The target is the glycerol-3-phosphate responsive antiterminator GlpP from Sulfobacillus.

Target sequence: MPVIIQAIRDPNQWQDLSPSSPCWVFILGGTIDSVAESVARLQRWGCKVFVHVDMVKGLNGDFEGIRFFQEFAAPDGIITTHPYTITHAKKLGLAAIQRIFLLDSQSVESGIQQIAHVDADAVEVLPGLLPVLIRYLCQRIAKPLIAGGLITTTEHVAGALNAGAISVSTSSQRLWHQSWDRASLTAPHQSNQYQEG

Starting minibinder: MSIKELFIEDIMKDEELKEIYEKSRELNKAGKYKELIEYFEKIKKKDISPLHLVVLIMSIIDGVKVLKDYLKKLMQ

The predicted pose of the binder on its target:
């Protein structure tokens, strides 16, 4: 898992990406054809490419839609907000990331229950810049957590990782092109007092 | 301790965050959602981090669809 996952909303933005190793890319929009072209190109760079299928124009999230997309575009996995789409992807042997918006205290608690019952390989939680939220979730879920949304500074990245996120998804090109060292970002400091385990 | 209690605890430690919380709560209770969004946009421009904006939204505005939609759009 890279420290930074490079998130693009336009699949044609692949030219602006940094092909760092390990390279993971989230494609958060486009059409079926433009997404498939970008997947193939980024995979040739050696990147792992995940596609947010809810945001792909012309693609249904039902079983046949996901089966078609697996065959047509062959992404490394999919991203979706819908538990039923996670189920379809897993039946097809695709890696699946559940994207969860946590916008109030009720959605945080229901999100924890949903994470426990949905068979996703990892979760992406938005907003990702709240260390208190990330830590609260990491203490209560048993899945890898990716912090996403509103992350634009190195301090945001460090805060999410120190709170327990395994990676940070960002559309900030400045953050893509920086050199990242996970060990130095997660070193113990006074703001992180929970060190057991 | 609940997530809401943890956020409120952090807010009350900082006089600037406390003021943002009280202003946001006042606008929300009055149903002045356009003014609340405009207020958040001004905070964002004045070097107050998106962290403070999101914390206040999560702590104050449970269940207000227009503000949840606004925050969701910002994160996409």
């Amino acid at each position: 898992m890279p420290v930074i996952i490079q998130a693009i909303r336009d699949p044609n933005q692949w030219q602006d990406l940094s092909p760092s190793s390990p390279c993971w890319v989230f494609i958060l929009g486009g059409t079926i054809d433009s997404v498939a072209e970008s997947v193939a190109r980024l995979q040739r760079w050696g990147c792992k490419v995940f596609v947010h299928v809810d945001m792909v124009k012309g693609l249904n999230g039902d079983f046949e839609g996901i089966r078609f997309f697996q065959e047509f575009a062959a992404p490394d996995g999919i991203i979706t907000t819908h538990p039923y789409t996670i189920t379809h992807a897993k039946k097809l042997g695709l890696a699946a990331i559940q994207r969860i918006f946590l916008l109030d205290s009720q959605s945080v608690e229901s999100g924890i229950q949903q994470i426990a019952h949905v068979d996703a390989d990892a979760v992406e939680v938005l907003p990702g810049l709240l260390p208190v939220l990330i830590r609260y979730l990491c203490q209560r879920i048993a899945k890898p957590l990716i912090a996403g949304g509103l992350i634009t500074t190195t301090e945001h990245v460090a805060g999410a990782l120190n709170a327990g996120a395994i990676s940070v998804s960002t559309s900030s090109q400045r953050l893509w092109h920086q050199s990242w060292d996970r060990a130095s970002l997660t070193a113990p400091h006074q703001s992180n007092q929970y060190q057991e385990g | 301790m609940s997530i809401k209690e943890l956020f409120i605890e952090d807010i009350m430690k900082d006089e600037e965050l406390k003021e943002i919380y009280e202003k946001s709560r006042e606008l929300n209770k009055a149903g002045k959602y356009k003014e609340l969004i405009e207020y958040f946009e001004k905070i964002k421009k004045k070097d107050i981090s998106p962290l403070h904006l999101v914390v206040l939204i999560m702590s104050i505005i449970d269940g207000v669809k227009v503000l949840k939609d606004y925050l969701k759009k910002l994160m996409q």

Every structure and outcome here is a computed prediction, not a laboratory measurement.

## Variant 1

The binder's Leu71, in helix 5, rests against the target's Leu103. What follows from mutating leucine 71 to arginine?

Prediction: The variant is far inferior to the starting design by the score. No reliable binding position emerges, probably because a charge suits this hydrophobic contact poorly.

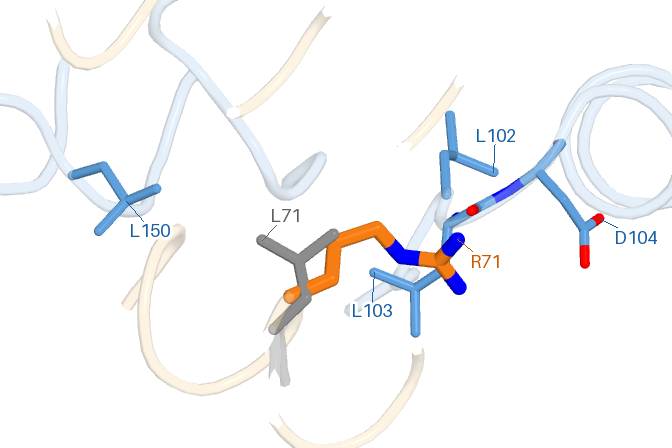
Leucine 71 to arginine, overlaid on the earlier pose near target Leu103 and Leu150, with the old side chain gray, the new orange and target residues blue. In every panel, a dashed line is a polar contact in that particular model; the text counts only contacts that most of the models share.

## Variant 2

The binder's last residue hydrogen-bonds through its backbone to the target's Arg9. How does glutamine 76 to lysine fare?

Prediction: The score is about level, so the starting design stays. The bond survives, as expected when the side chain takes no part, although binder Val54 leaves target Pro127.

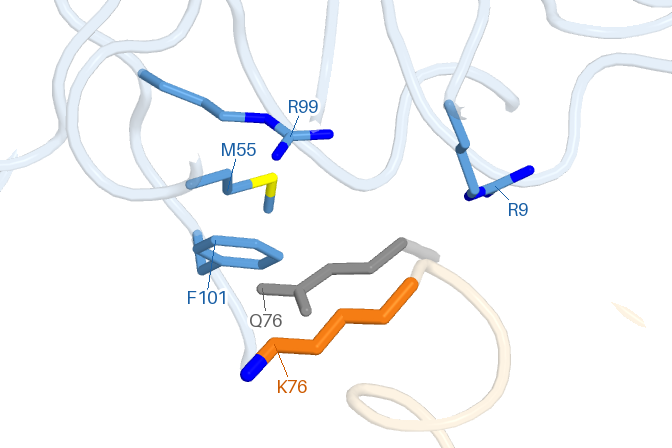
Glutamine 76 to lysine, with target Arg9, Arg99 and Phe101.

## Variant 3

Gly63, in a binder loop, grazes the target's Asp104. What does glycine 63 to arginine do?

Prediction: This variant is inferior, and its placement is uncertain. Despite the nearby opposite charge, the loop may need glycine's small size or flexibility.

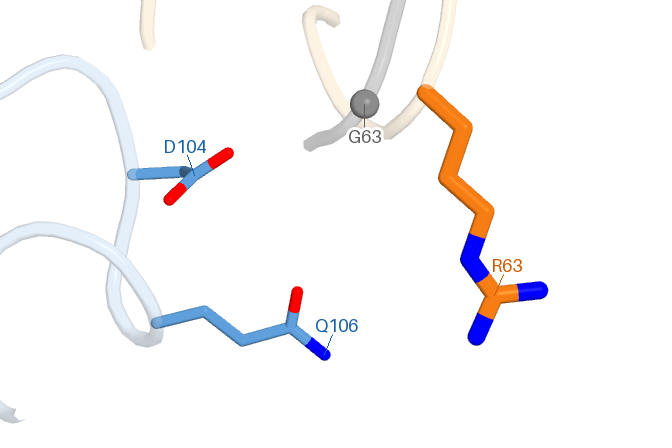
Glycine 63 to arginine, with target Asp104 and Gln106.

## Variant 4

The binder's first residue only brushes the target's Tyr136. Does methionine 1 to asparagine matter?

Prediction: By the score it is inferior, with no dependable pose. So faint an original contact does not explain why.

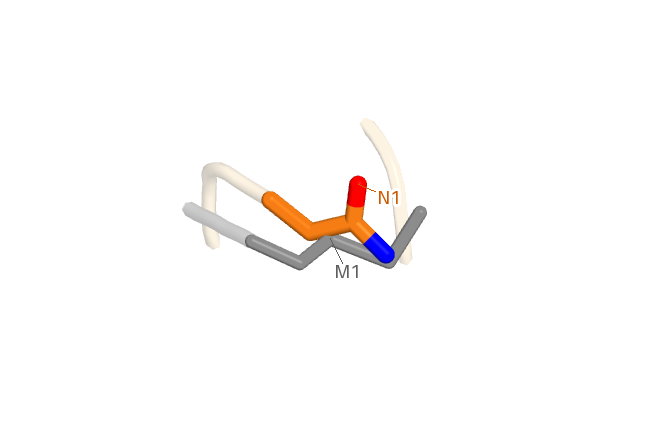
Methionine 1 to asparagine, with no target residue close enough to draw.

## Variant 5

Binder Asp10, in helix 1, skims the target's Val132, while binder Leu53, in helix 4, has no lasting contact. What happens with aspartate 10 to glutamate plus leucine 53 to alanine?

Prediction: The pair is superior and becomes the running best. Glu10 packs against Val132, and Ala53 lightly touches target Leu129 and Leu130. The binder shifts: its Leu56 gains target Pro127 and Leu130, its Ile57 gains Leu130, and its Ile3 leaves target Ser105, Val108 and Val132. Glutamate's reach or alanine's compactness could help, but neither is tested alone.

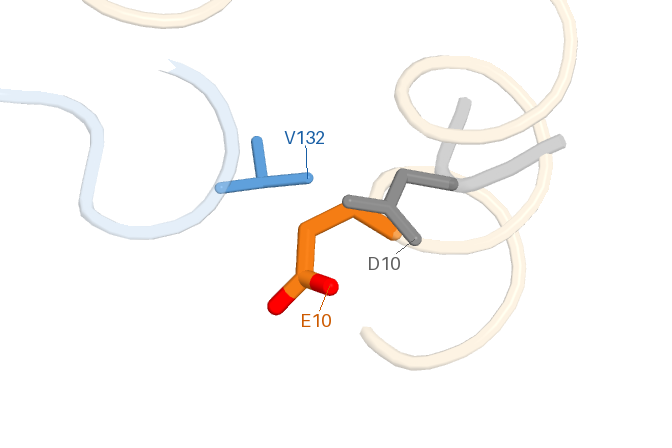
Aspartate 10 to glutamate, with target Val132.

## Variant 6

In helix 5, binder Lys68 lies against the target's Leu103 and forms a salt bridge with its Asp104. How does lysine 68 to tyrosine compare?

Prediction: It roughly ties with the running best and is not kept. Tyr68 hydrogen-bonds to the backbone of target Phe101 and packs against Leu103, Asp104 and Ser107. The pose moves, trading target contacts at binder Leu56 and Ile57 for others at Ile3 and Leu51. These gains may offset the losses, salt bridge included.

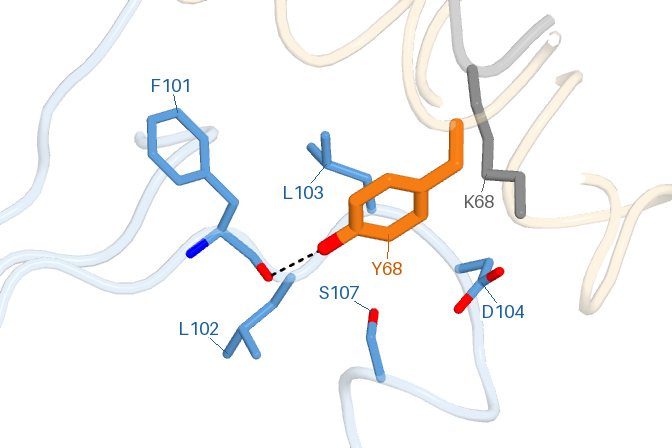
Lysine 68 to tyrosine, with target Phe101, Leu103, Asp104 and Ser107.

## Variant 7

Binder Ile57 touches the target's Leu130, and binder Lys72 its Leu103. What comes of isoleucine 57 to valine with lysine 72 to isoleucine?

Prediction: The score hardly changes, and neither mutation is kept. Ile72 still meets Leu103, while Val57 has no stable contact. The pose shifts, costing binder Ser59 its hydrogen bond to the Leu103 backbone and binder Ile60 its packing with target Asp104 and Ser105. The contacts leave the tie unexplained.

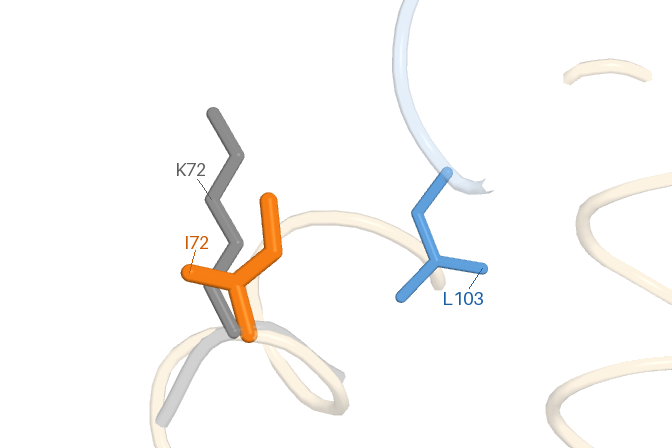
Lysine 72 to isoleucine, with target Leu103.

## Variant 8

Binder Ile60, in helix 4, packs against the target's Asp104 and Ser105 and shares a backbone hydrogen bond with the latter. What about isoleucine 60 to arginine?

Prediction: The result is far inferior by the score, and the binder finds no convincing position. A long, charged side chain probably fits poorly against this target loop.

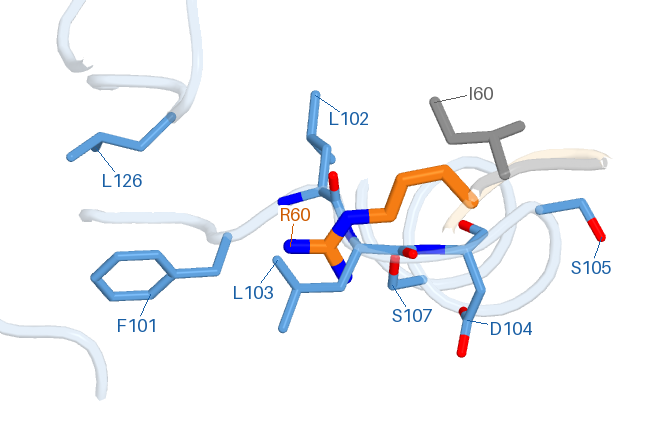
Isoleucine 60 to arginine, overlaid on the earlier pose near target Leu103, Asp104 and Ser105.

## Variant 9

Binder Met75, in helix 5, nestles among the target's Phe101, Leu126, Pro127 and Leu150. How does methionine 75 to tryptophan fare?

Prediction: It is far inferior, with no trustworthy pose. Both residues are hydrophobic, but the rigid rings are likely too bulky for a space that flexible methionine fits.

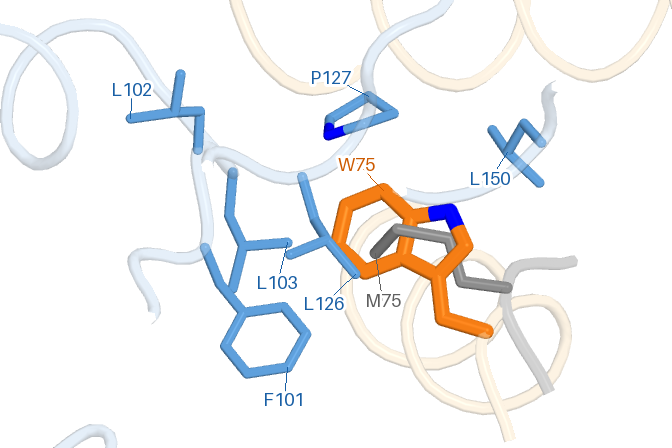
Methionine 75 to tryptophan, with target Phe101, Leu126, Pro127 and Leu150.

## Variant 10

Binder Ser2, in the opening loop, grazes the target's Tyr136. What does serine 2 to tryptophan bring?

Prediction: By the score, this variant is far inferior. Trp2 finds no lasting partner, binder Ser59 loses its bond to target Leu103, and binder Leu74 leaves target Leu150. How these distant losses arise is unclear.

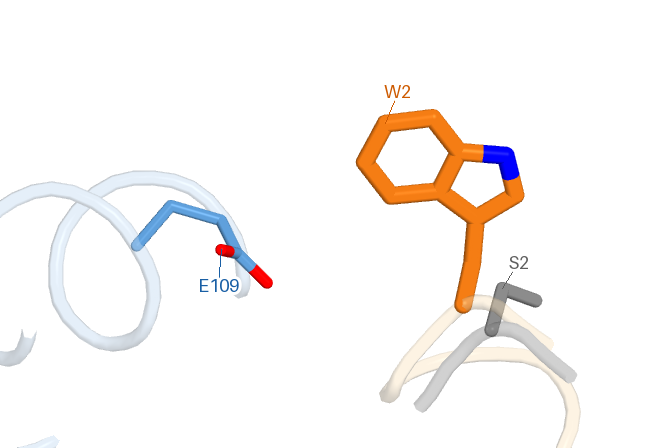
Serine 2 to tryptophan, with target Glu109.

## Variant 11

Binder Leu71 still sits against the target's Leu103. What happens with leucine 71 to glutamate?

Prediction: The variant is far inferior and cannot be placed reliably. Both charges fare badly here, suggesting a need for a nonpolar side chain.

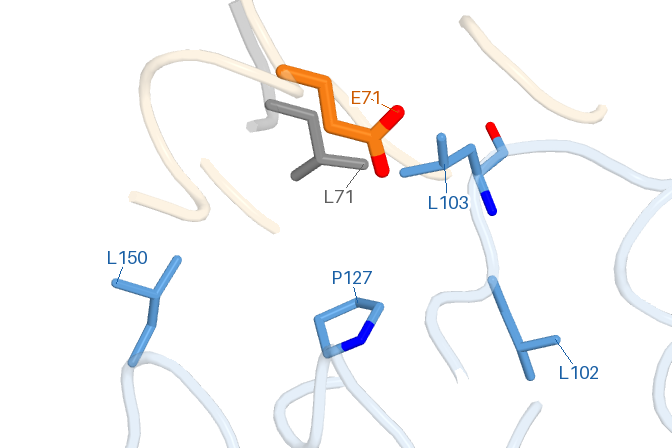
Leucine 71 to glutamate, with target Leu103, Pro127 and Leu150.

## Variant 12

Binder Ile57, in helix 4, leans on the target's Leu130. How does isoleucine 57 to serine compare?

Prediction: Serine is superior by the score and joins the running best. It only brushes Leu130, but binder Ile3 and Lys4 now meet target Ser105, which binder Ile60 releases. Less bulk may let the binder settle differently, though the smaller reduction to valine, paired with another mutation, brings no gain.

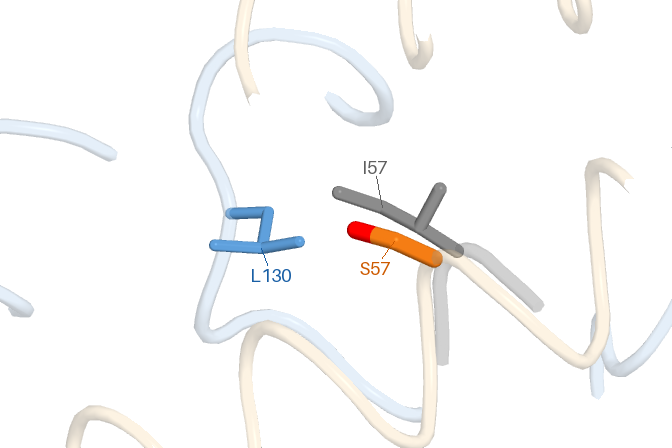
Isoleucine 57 to serine, with target Leu130.

## Variant 13

Binder Ile60 now packs against the target's Leu103 and Asp104, and binder Leu74 against its Leu150. What follows from isoleucine 60 to lysine with leucine 74 to valine?

Prediction: Together they are far inferior. Lys60 holds no contact and Val74 scarcely reaches Leu150. In the shifted pose, binder His52 leaves Leu150, and binder Leu56 leaves target Pro127 and Leu130. Lysine may be unsuitable as arginine is, but either mutation could be responsible.

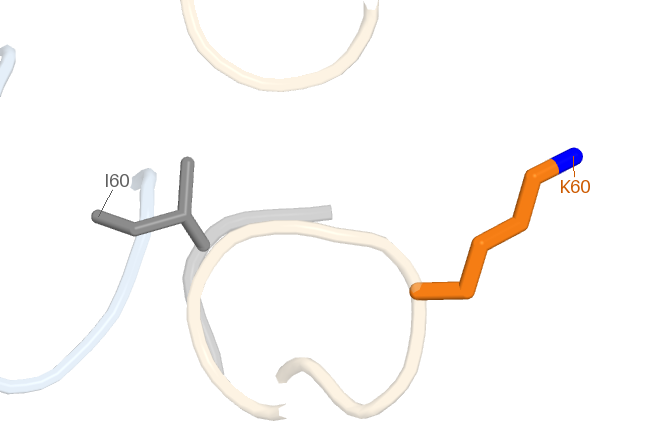
Isoleucine 60 to lysine, with the old binder overlaid on the new pose and no target residue close enough to draw.

## Variant 14

Binder Leu71 keeps its place beside the target's Leu103. How does leucine 71 to isoleucine perform?

Prediction: The score rates it inferior. Ile71 retains the contact, but binder Leu74 loses target Leu150. Branching nearer the backbone may disturb helix 5, so shape seems to matter alongside hydrophobicity.

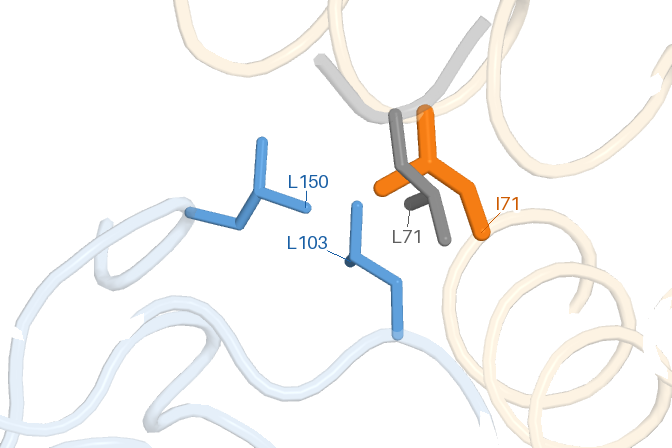
Leucine 71 to isoleucine, with target Leu103 and Leu150.

## Variant 15

Binder Ala53 skims the target's Leu129 and Leu130, and binder Leu56 packs against its Pro127 and Leu130. What do alanine 53 to methionine and leucine 56 to tyrosine do together?

Prediction: The combination is far inferior, despite new contacts. Met53 meets Leu130, while Tyr56 adds target Leu102, Leu103 and Leu133 and hydrogen-bonds to the Leu102 backbone. However, binder Lys68, Leu74 and Met75 lose target Leu103, Leu150 and Phe101, respectively. The combined bulk on helix 4 may push helix 5 away.

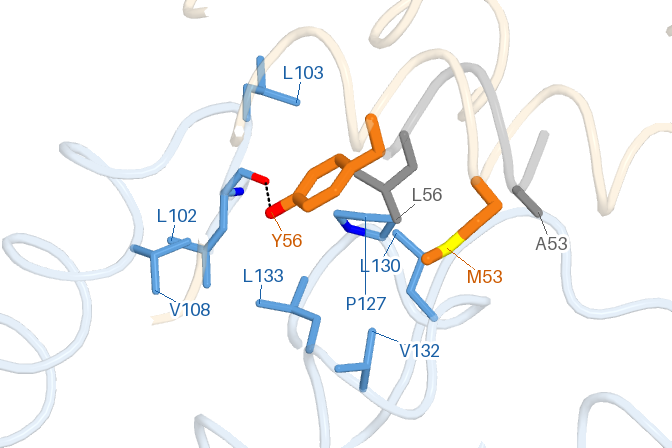
Leucine 56 to tyrosine and alanine 53 to methionine, with target Leu102, Pro127, Leu130 and Leu133.

## Variant 16

Binder Lys68 touches the target's Leu103 and pairs with its Asp104. What is the effect of lysine 68 to arginine?

Prediction: Arginine is inferior by the score. Its packing and salt bridge match lysine's, yet binder Leu74 loses target Leu150. Since tyrosine is tolerated, size alone is an unlikely cause, and the reason remains open.

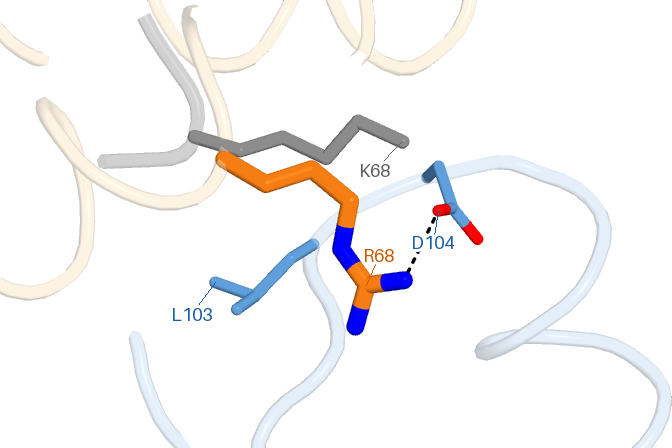
Lysine 68 to arginine, with target Leu103 and Asp104.

## Variant 17

Binder Ser49, in helix 4, makes glancing contact with the target's His156. How does serine 49 to asparagine fare?

Prediction: It is far superior by the score and becomes the running best. Asn49 hydrogen-bonds to target Thr152 and packs against His156. The longer amide side chain probably reaches polar partners that serine cannot engage well.

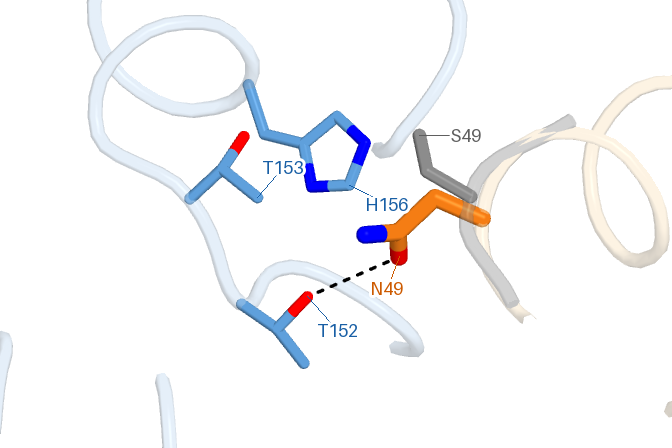
Serine 49 to asparagine, with target Thr152, Thr153 and His156.

## Variant 18

Binder Lys34, in helix 3, has no persistent target contact. What does lysine 34 to aspartate change?

Prediction: This variant is far inferior. Asp34 also stays clear of the target, so contacts offer no explanation; the reversed charge might unsettle the binder's own fold.

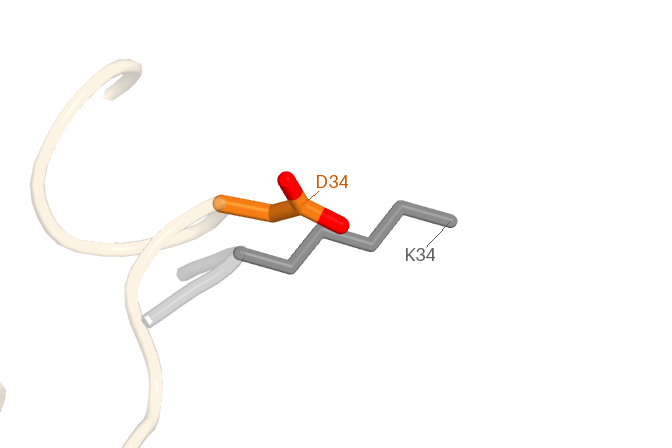
Lysine 34 to aspartate, with no target residue close enough to draw.

## What the predictions favor

The overall best is variant 17, carrying aspartate 10 to glutamate, serine 49 to asparagine, leucine 53 to alanine and isoleucine 57 to serine. It is far superior to the start by the score, with a confidently predicted interface.

Final sequence: MSIKELFIEEIMKDEELKEIYEKSRELNKAGKYKELIEYFEKIKKKDINPLHAVVLSMSIIDGVKVLKDYLKKLMQ

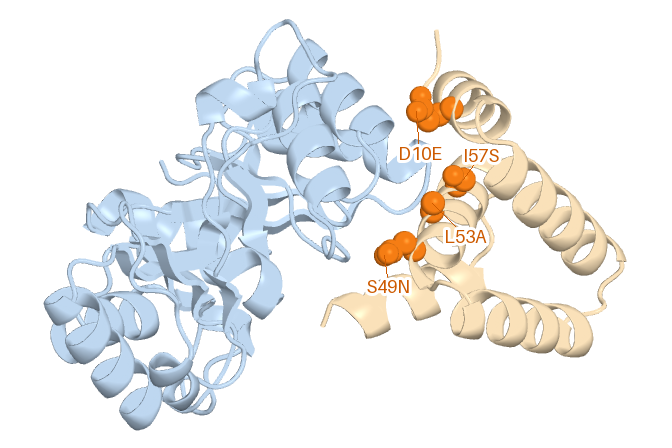
The final complex, with the target pale blue, the binder pale orange and the mutated side chains as orange spheres.

The predictions favor well-fitted hydrophobic side chains at the center: binder Leu71 and Ile60 against target Leu103, binder Met75 among target Phe101, Leu126, Pro127 and Leu150, and binder Leu56 against target Pro127 and Leu130. Binder Leu74 loses target Leu150 in several inferior variants, so that contact seems worth protecting. From helix 1, Ile3, Leu6, Phe7 and Glu10 together cover the target's Val108, Leu130, Val132, Leu133 and Tyr136.

Around this center, the predictions favor an amide at binder position 49 for target Thr152, and small residues at 57 and perhaps 53. Binder Lys68 pairs with target Asp104, though tyrosine does about as well, and position 76 works through its backbone.

They disfavor charge or isoleucine at binder position 71, long positive side chains at 60, arginine at 63 or 68, tryptophan at 75, and enlarging 53 and 56 together. Even binder Met1, Ser2 and Lys34, with little or no target contact, are best left as they are on this evidence.